# Editing a nanobody against leucine-rich repeat-containing protein 20

The target is leucine-rich repeat-containing protein 20 from an amniote, possibly a single domain of it. Its site combines a leucine-rich loop with the neighboring strand and helix.

Target sequence: MQRRMGEAVARVARRVNETVESQSDTLELNLEGNLLHCLPQELGSLLYLRTINLAHNKFQHFPEPLAAAPALESINLEGNEIAEVPTEALATMSSLRSLNLRANPVCPAVRLLVRPLVPFELLLSPEGNVPTA

Starting nanobody: EVQLAESGGGLVEPGGSLRLSCAASGRINSTYVLGWGRQAPGKQRELVATIDFDGGTNYVDSVKGRFTISRDNAKNTVYLQMNSLKPEDTAVYYCNALDILSTRSNGNSWGQGTQVTVSS

Predicted structure:
């Protein structure tokens, strides 16, 4: 995962110019149900992206490129395989208003510890309904 | 934009194998995820396997361990090796290309499909 992201840095600058001419005003992406497990680092080049739907994919970790999207307000990761709330990455995302992690294998005890620590809406599965991987 | 052409479908007995191929034309770069979907009669099309630009793969549970997706970047081709086929695998199989960063044209391109029939 890290190797793919690091090698794309120089290419991202050139692609940002080309993408900006054709896709620079993208506000919403719907990628639900695509068997995805990672995102390209170039996601950060979508300067106006506010909403991304990644529900029902195969993410096992919070997709790090989401933290590079500067205007991102709403992330739907329902029905993935994420076990940890990514508090460090979330702390850098000043525009974020909502993160939906329902139907992910987040430990129920984490719900009590993390929800008071974030300034945005964090949706988790209720206790007793946490899916197994 | 991206054009996809499938081949390799056919009739096969339960427990048999088939290999599907998909020739892609057009521009495929590192933001694309390639895949295979299928549509059984009277059902909605479902994605069954994906492969990203660096070779990472994912499968739905119903085919995991039996199907293998692979790609040949030099030939711009994606493959689906289907082993231990069951009657439930009977469907039209479609090649798929998804540009993660594009919302124009819905980001998804689908081929015309190739029929796979598993019956005794």
């Amino acid at each position: 995962m890290q190797r793919r992201m690091g090698e794309a840095v120089a290419r991202v600058a050139r692609r940002v110019n080309e993408t900006v001419e054709s896709q620079s005003d993208t506000l919403e992406l719907n990628l639900e149900g695509n068997l995805l497990h990672c995102l390209p680092q170039e996601l950060g080049s979508l300067l106006y992206l506010r909403t991304i739907n990644l529900a029902h994919n195969k993410f096992q970790h919070f997709p790090e490129p989401l933290a590079a999207a500067p205007a991102l307000e709403s992330i739907n990761l329902e029905g993935n395989e994420i076990a940890e709330v990514p508090t460090e990455a979330l702390a850098t995302m000043s525009s974020l208003r909502s993160l939906n992690l329902r139907a992910n294998p987040v430990c129920p005890a984490v719900r009590l510890l993390v929800r008071p620590l974030v300034p945005f809406e964090l949706l988790l599965s209720p206790e007793g309904n946490v899916p197994t991987a | 934009e991206v054009q996809l052409a499938e081949s390799g479908g056919g009739l096969v007995e339960p427990g048999g194998s088939l290999r599907l191929s998909c020739a892609a034309s057009g521009r495929i770069n590192s933001t694309y995820v390639l895949g295979w979907g299928r549509q059984a009669p009277g059902k909605q099309r479902e994605l069954v396997a994906t492969i990203d630009f660096d070779g990472g793969t994912n499968y739905v549970d119903s085919v995991k361990g039996r199907f293998t997706i692979s790609r040949d970047n030099a030939k711009n081709t994606v493959y689906l090796q289907m082993n231990s086929l069951k009657p439930e695998d009977t469907a039209v199989y479609y090649c798929n290309a998804l540009d993660i960063l594009s919302t124009r044209s819905n980001g998804n391109s689908w081929g015309q499909g190739t029929q796979v029939t598993v019956s005794s």

All structures and effects on binding described here come from calculation, not measurement. Residues are numbered sequentially along each chain, without an antibody numbering scheme.

The binder's three complementarity-determining regions (CDRs) share the site. Initially, CDR1 meets target Leu36, Pro40 and Glu42, CDR2 and nearby framework residues gather around target Leu35 and His37, and CDR3 reaches target Leu29, Leu31, Pro40 and Leu43. Each candidate edits the current lead, the best binder so far.

## Serine 30 to glutamine, threonine 50 to serine, threonine 103 to leucine

These edits reduce predicted binding, so the starting design remains the current lead. Binder position 30 loses its hydrogen bond to target Glu42, and position 103 trades packing against target Leu29 for a glancing contact with Leu46. Binder Ser50 preserves the contacts with target Leu35, suggesting that the cost lies in the other two edits.

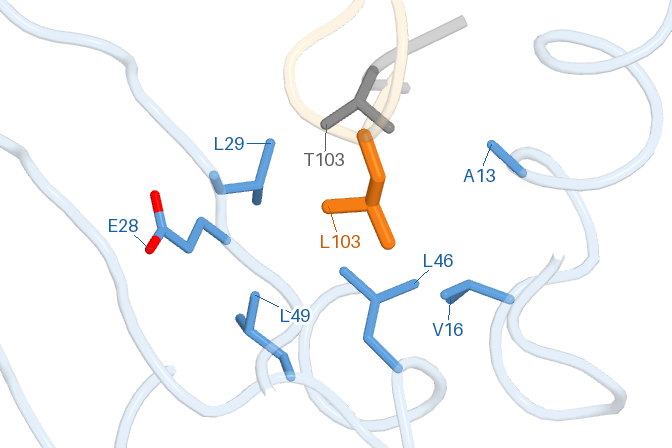
Threonine 103 to leucine near target Leu29 and Leu46, with the old side chain gray, the new one orange and target residues blue. Here and below, any dashes link polar atoms that lie close in one sampled model; a bond that most other predictions lack is treated as absent in the text.

## Threonine 50 to valine, isoleucine 100 to tyrosine, leucine 101 to lysine

The calculation strongly disfavors this candidate and cannot place it reliably. Valine lacks the hydroxyl with which binder Thr50 can bond to the target Leu35 backbone. Tyrosine adds bulk at target Pro40, and lysine puts charge where leucine met target Pro40, Glu42 and Leu43. Any of these could be responsible.

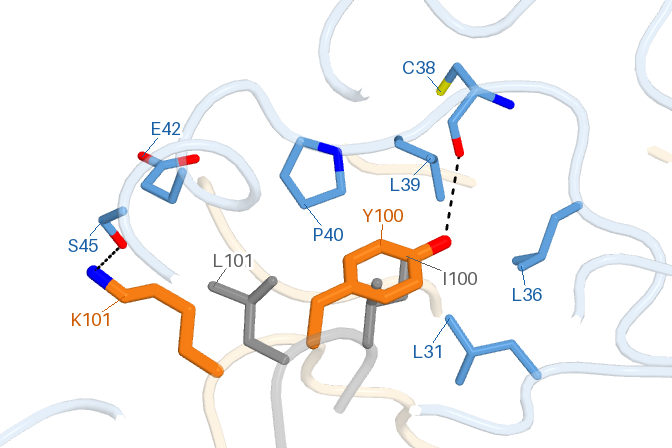
Isoleucine 100 to tyrosine and leucine 101 to lysine, near target Leu31, Pro40 and Glu42.

## Threonine 103 to alanine

Predicted binding is improved, and this candidate becomes the current lead. Threonine rested against target Leu29, whereas alanine only grazes Thr26 and Leu29. Lighter contact does not itself explain the gain, although a smaller side chain may fit more easily beside the target strand.

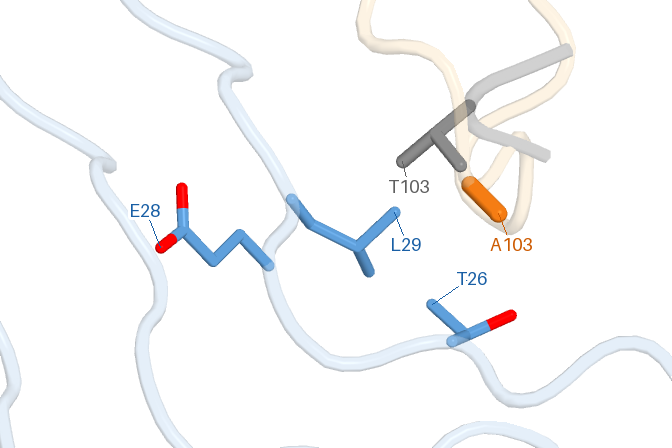
Threonine 103 to alanine beside target Thr26, Glu28 and Leu29.

## Asparagine 108 to leucine

This edit is disfavored by the calculation and is dropped. Asparagine brushed target Asn34, while leucine finds no lasting partner. So faint a contact explains little, and leaving a nonpolar side chain unburied may be the greater cost.

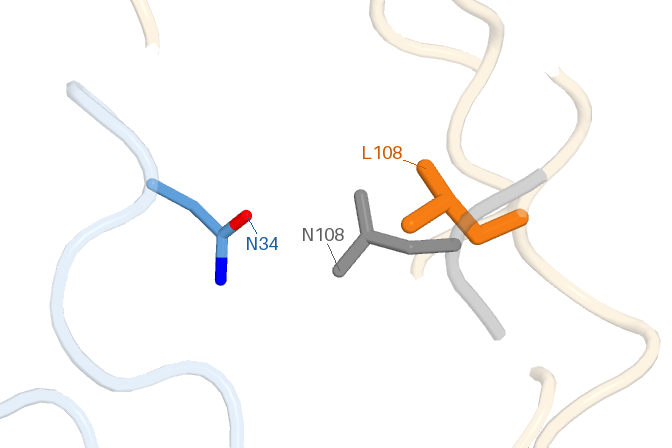
Asparagine 108 to leucine near target Asn34.

## Threonine 31 to isoleucine, asparagine 58 to arginine, leucine 98 to isoleucine

Predicted binding is sharply reduced, and no dependable complex emerges. Binder Asn58 had hydrogen-bonded to target His37 and the Leu35 backbone while lying against Lys58, which might repel arginine. The accompanying edits could also disturb the packing of binder Thr31 on target Pro40 and Glu42, and of binder Leu98 on target Leu31 and Asn34.

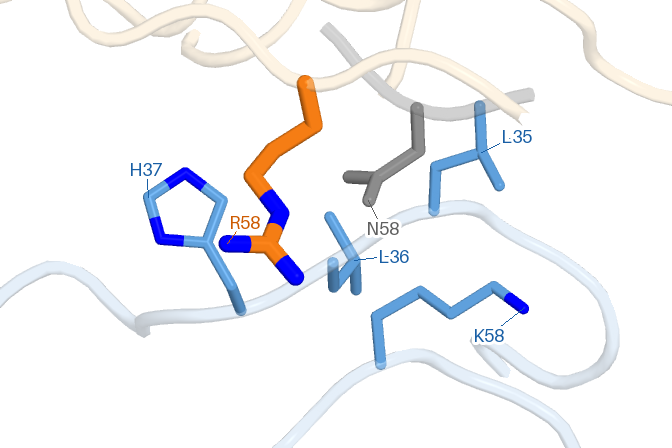
Asparagine 58 to arginine among target Leu35, His37 and Lys58.

## Tyrosine 59 to tryptophan, serine 105 to leucine, asparagine 108 to threonine

With these edits, predicted binding is essentially unchanged, and the current lead stands. Tryptophan skims target Leu35 and Lys58 as tyrosine did. Binder positions 105 and 108 give up only marginal contacts with target Asn30 and Asn34, respectively.

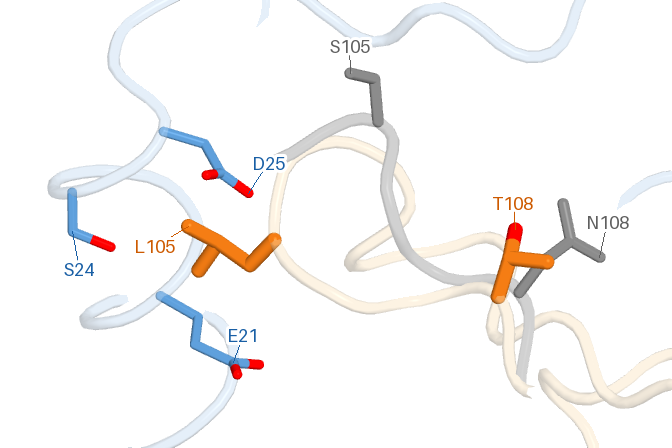
Serine 105 to leucine and asparagine 108 to threonine, with target Glu21, Ser24 and Asp25.

## Serine 30 to aspartate, threonine 31 to serine, valine 33 to alanine

This combination is heavily disfavored, leaving the binder's modelled position uncertain. Aspartate replaces a hydrogen-bond partner of target Glu42 with a like charge. The other edits trim side chains that covered target Pro40, Glu42 and Leu36, so both repulsion and lost packing are plausible.

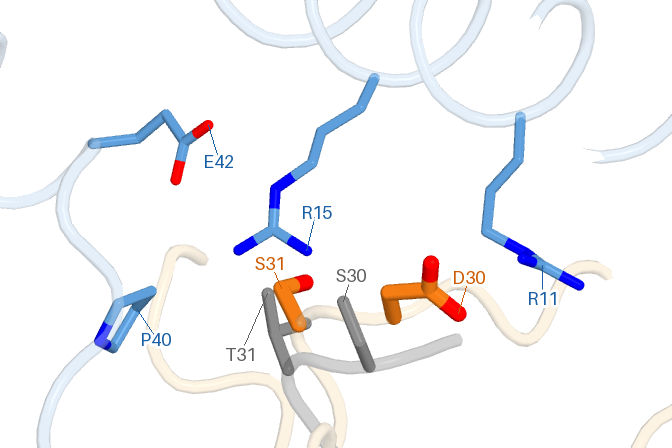
Serine 30 to aspartate and threonine 31 to serine, near target Pro40 and Glu42.

## Asparagine 58 to aspartate, tyrosine 59 to tryptophan, arginine 104 to lysine

The calculation favors this candidate, and all three edits enter the current lead. Binder Asp58 loses the bond to the target Leu35 backbone but keeps the one to His37, and nestles against Leu35, His37 and Lys58. Its negative charge plausibly complements that lysine. Binder Trp59 remains peripheral, and position 104 loses a faint contact with target Ser24. Aspartate is thus the likeliest contributor, though it is not tested alone.

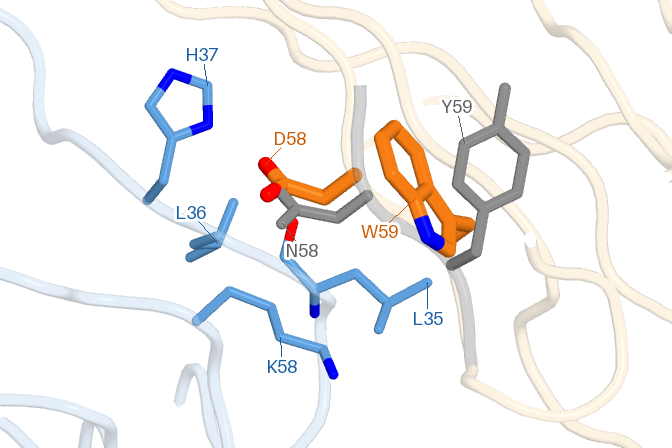
Asparagine 58 to aspartate and tyrosine 59 to tryptophan, beside target Leu35, His37 and Lys58.

## Aspartate 52 to serine, serine 105 to glycine, asparagine 108 to glycine

Together these edits improve predicted binding and are carried forward. Binder Asp52, originally hydrogen-bonded to target His37, by now only grazes His37 and Cys38, as does serine. Position 108 loses its light touch on target Asn34.

Binder Ser105 had no stable contact, but Gly105 forms a backbone-to-backbone hydrogen bond with target Asn30. Binder Ala103 gains a similar bond and, with Ile100, now presses against target Leu31. Glycine's conformational freedom may let CDR3 settle along the strand, although no single edit can be credited.

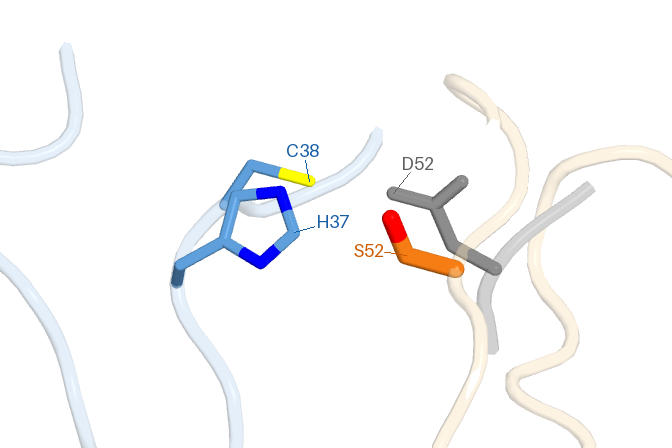
Aspartate 52 to serine near target His37 and Cys38.

## Leucine 101 to isoleucine

A large reduction in predicted binding follows. Isoleucine retains target Leu43 and Leu46 but loses Glu42, and the binder shifts. Binder Leu98 and Ile100 no longer pack against target Leu31, and binder Ala103 loses its bond to target Asn30. Moving the side-chain branch closer to the backbone apparently unsettles much of CDR3.

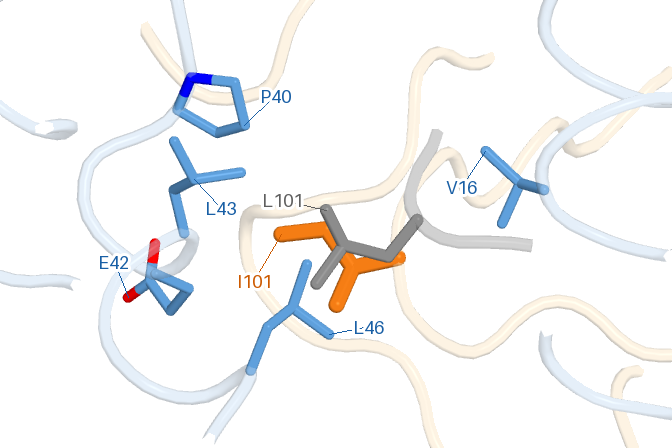
Leucine 101 to isoleucine, superimposed near target Glu42, Leu43 and Leu46.

## Threonine 50 to tyrosine

The edit is strongly disfavored by the calculation, which finds no trustworthy binding arrangement. Threonine both lay against target Leu35 and bonded to its backbone. Tyrosine also carries a hydroxyl, but on a ring that is probably too large for this space.

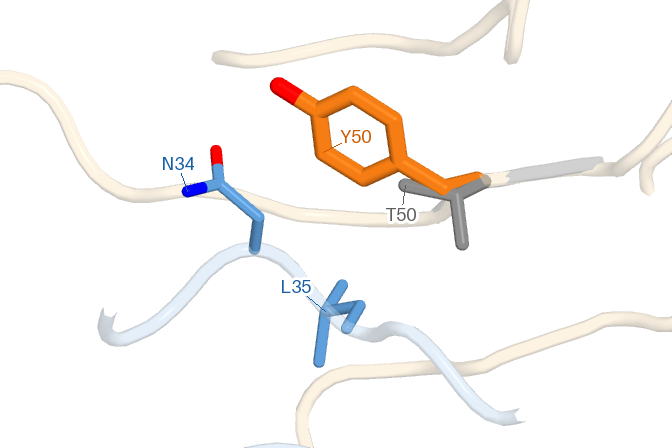
Threonine 50 to tyrosine, overlaid on the current lead beside target Asn34 and Leu35.

## Valine 33 to glutamate, serine 52 to aspartate, alanine 103 to arginine

Predicted binding is greatly reduced, with no reliable placement. Glutamate brings charge where valine covered target Leu36, and arginine may crowd the close approach to target Asn30 and Leu31. Aspartate at binder position 52, near target His37, was tolerated in earlier leads and is less suspect.

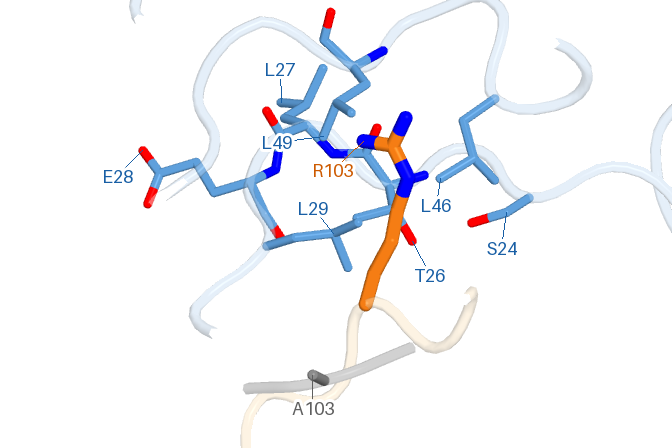
Alanine 103 to arginine, overlaid on the current lead near target Glu28, Leu29 and Leu46.

## Isoleucine 100 to valine

This candidate is strongly disfavored, and its computed pose is uncertain. Isoleucine spanned target Leu31 and Pro40. Valine is only one carbon smaller, but may be too short to bridge these nonpolar surfaces.

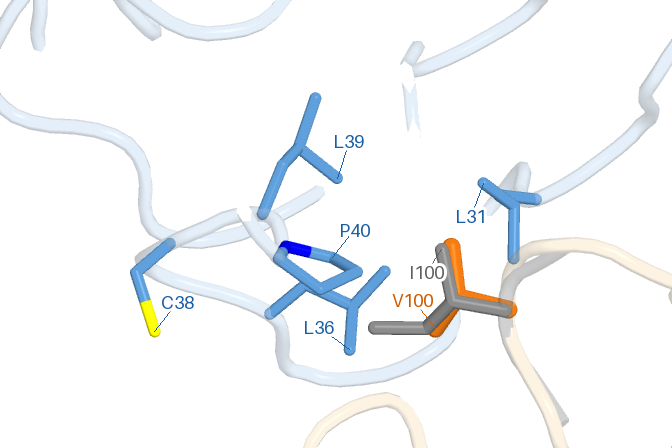
Isoleucine 100 to valine, overlaid on the current lead near target Leu31 and Pro40.

## Glycine 56 to arginine, aspartate 58 to asparagine, isoleucine 100 to glycine

These edits sharply reduce predicted binding and yield no convincing complex. Glycine removes the bridge between target Leu31 and Pro40, which may suffice given the valine result. The other edits add positive charge near target His37 and remove negative charge beside target Lys58.

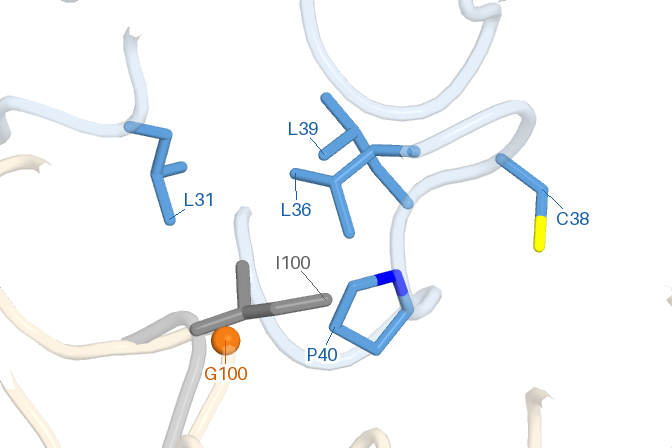
Isoleucine 100 to glycine, overlaid on the current lead near target Leu31, Leu36 and Pro40.

## Serine 30 to aspartate, threonine 31 to aspartate, aspartate 54 to glutamate

The calculation heavily disfavors this set and leaves its geometry unresolved. Binder Ser30 and Thr31 both contacted target Glu42, which would probably repel two aspartates. Lengthening binder Asp54 could also disrupt the hydrogen bond it now makes to target His37.

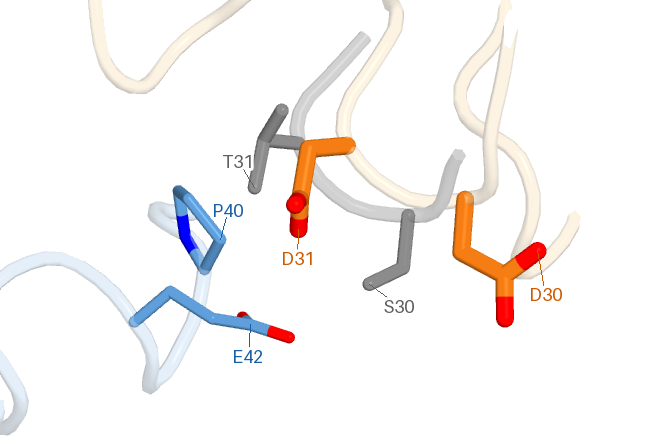
Serine 30 and threonine 31 to aspartate, overlaid on the current lead near target Pro40 and Glu42.

## Serine 30 to alanine, phenylalanine 53 to tyrosine, leucine 98 to isoleucine

Predicted binding is much reduced, and the binder cannot be positioned with confidence. Alanine lacks a hydroxyl for target Glu42, tyrosine adds one where phenylalanine lay against target Cys38, Leu39 and Pro40, and isoleucine reshapes the side chain facing target Leu31 and Asn34. Their effects cannot be separated.

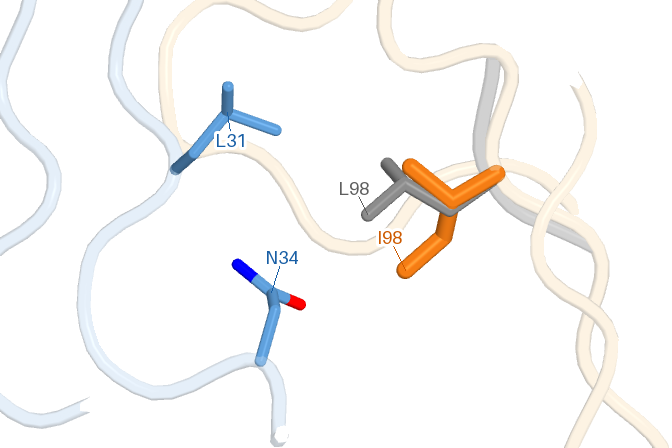
Leucine 98 to isoleucine, overlaid on the current lead beside target Leu31 and Asn34.

## The final design and the target's preferences

The best design is the ninth candidate, with a confidently modelled interface and predicted binding greatly improved over the start. Its new residues are Ser52, Asp58, Trp59, Ala103, Lys104, Gly105 and Gly108.

Final nanobody: EVQLAESGGGLVEPGGSLRLSCAASGRINSTYVLGWGRQAPGKQRELVATISFDGGTDWVDSVKGRFTISRDNAKNTVYLQMNSLKPEDTAVYYCNALDILSAKGNGGSWGQGTQVTVSS

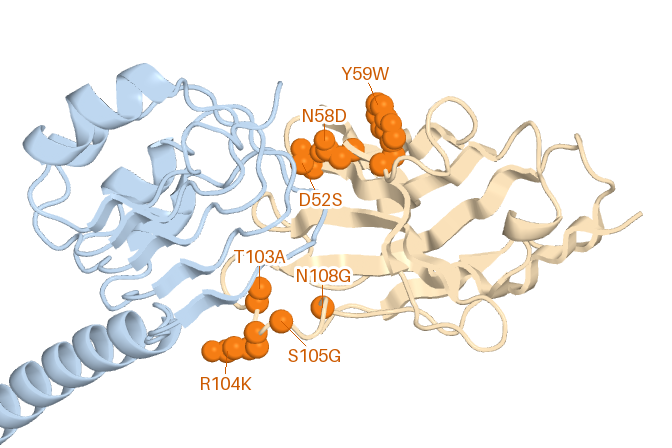
The whole final complex, with the target pale blue, the binder pale orange and side chains that differ from the start as orange spheres.

The predictions favor precisely shaped nonpolar side chains in CDR3: Ile100 across target Leu31 and Pro40, and Leu101 against the target helix. Binder Val33, Phe53 and Leu98 extend this packing, while framework Leu47 and Val60 cover target Leu35. A small residue is favored at binder position 103, and probably glycine at 105, allowing backbone bonds to target Asn30.

Among polar contacts, the models favor keeping compact hydroxyl-bearing residues at binder positions 30 and 50, facing target Glu42 and the Leu35 backbone. Aspartates at binder positions 54 and 58 appear to suit the target's His37 and Lys58 patch.

Single edits argue against shortening binder Ile100, moving the branch of Leu101, or placing tyrosine at 50 or leucine at 108. Combined edits suggest, less firmly, avoiding acids near target Glu42, positive charge near target Lys58, charge against target Leu36 and bulk at binder position 103.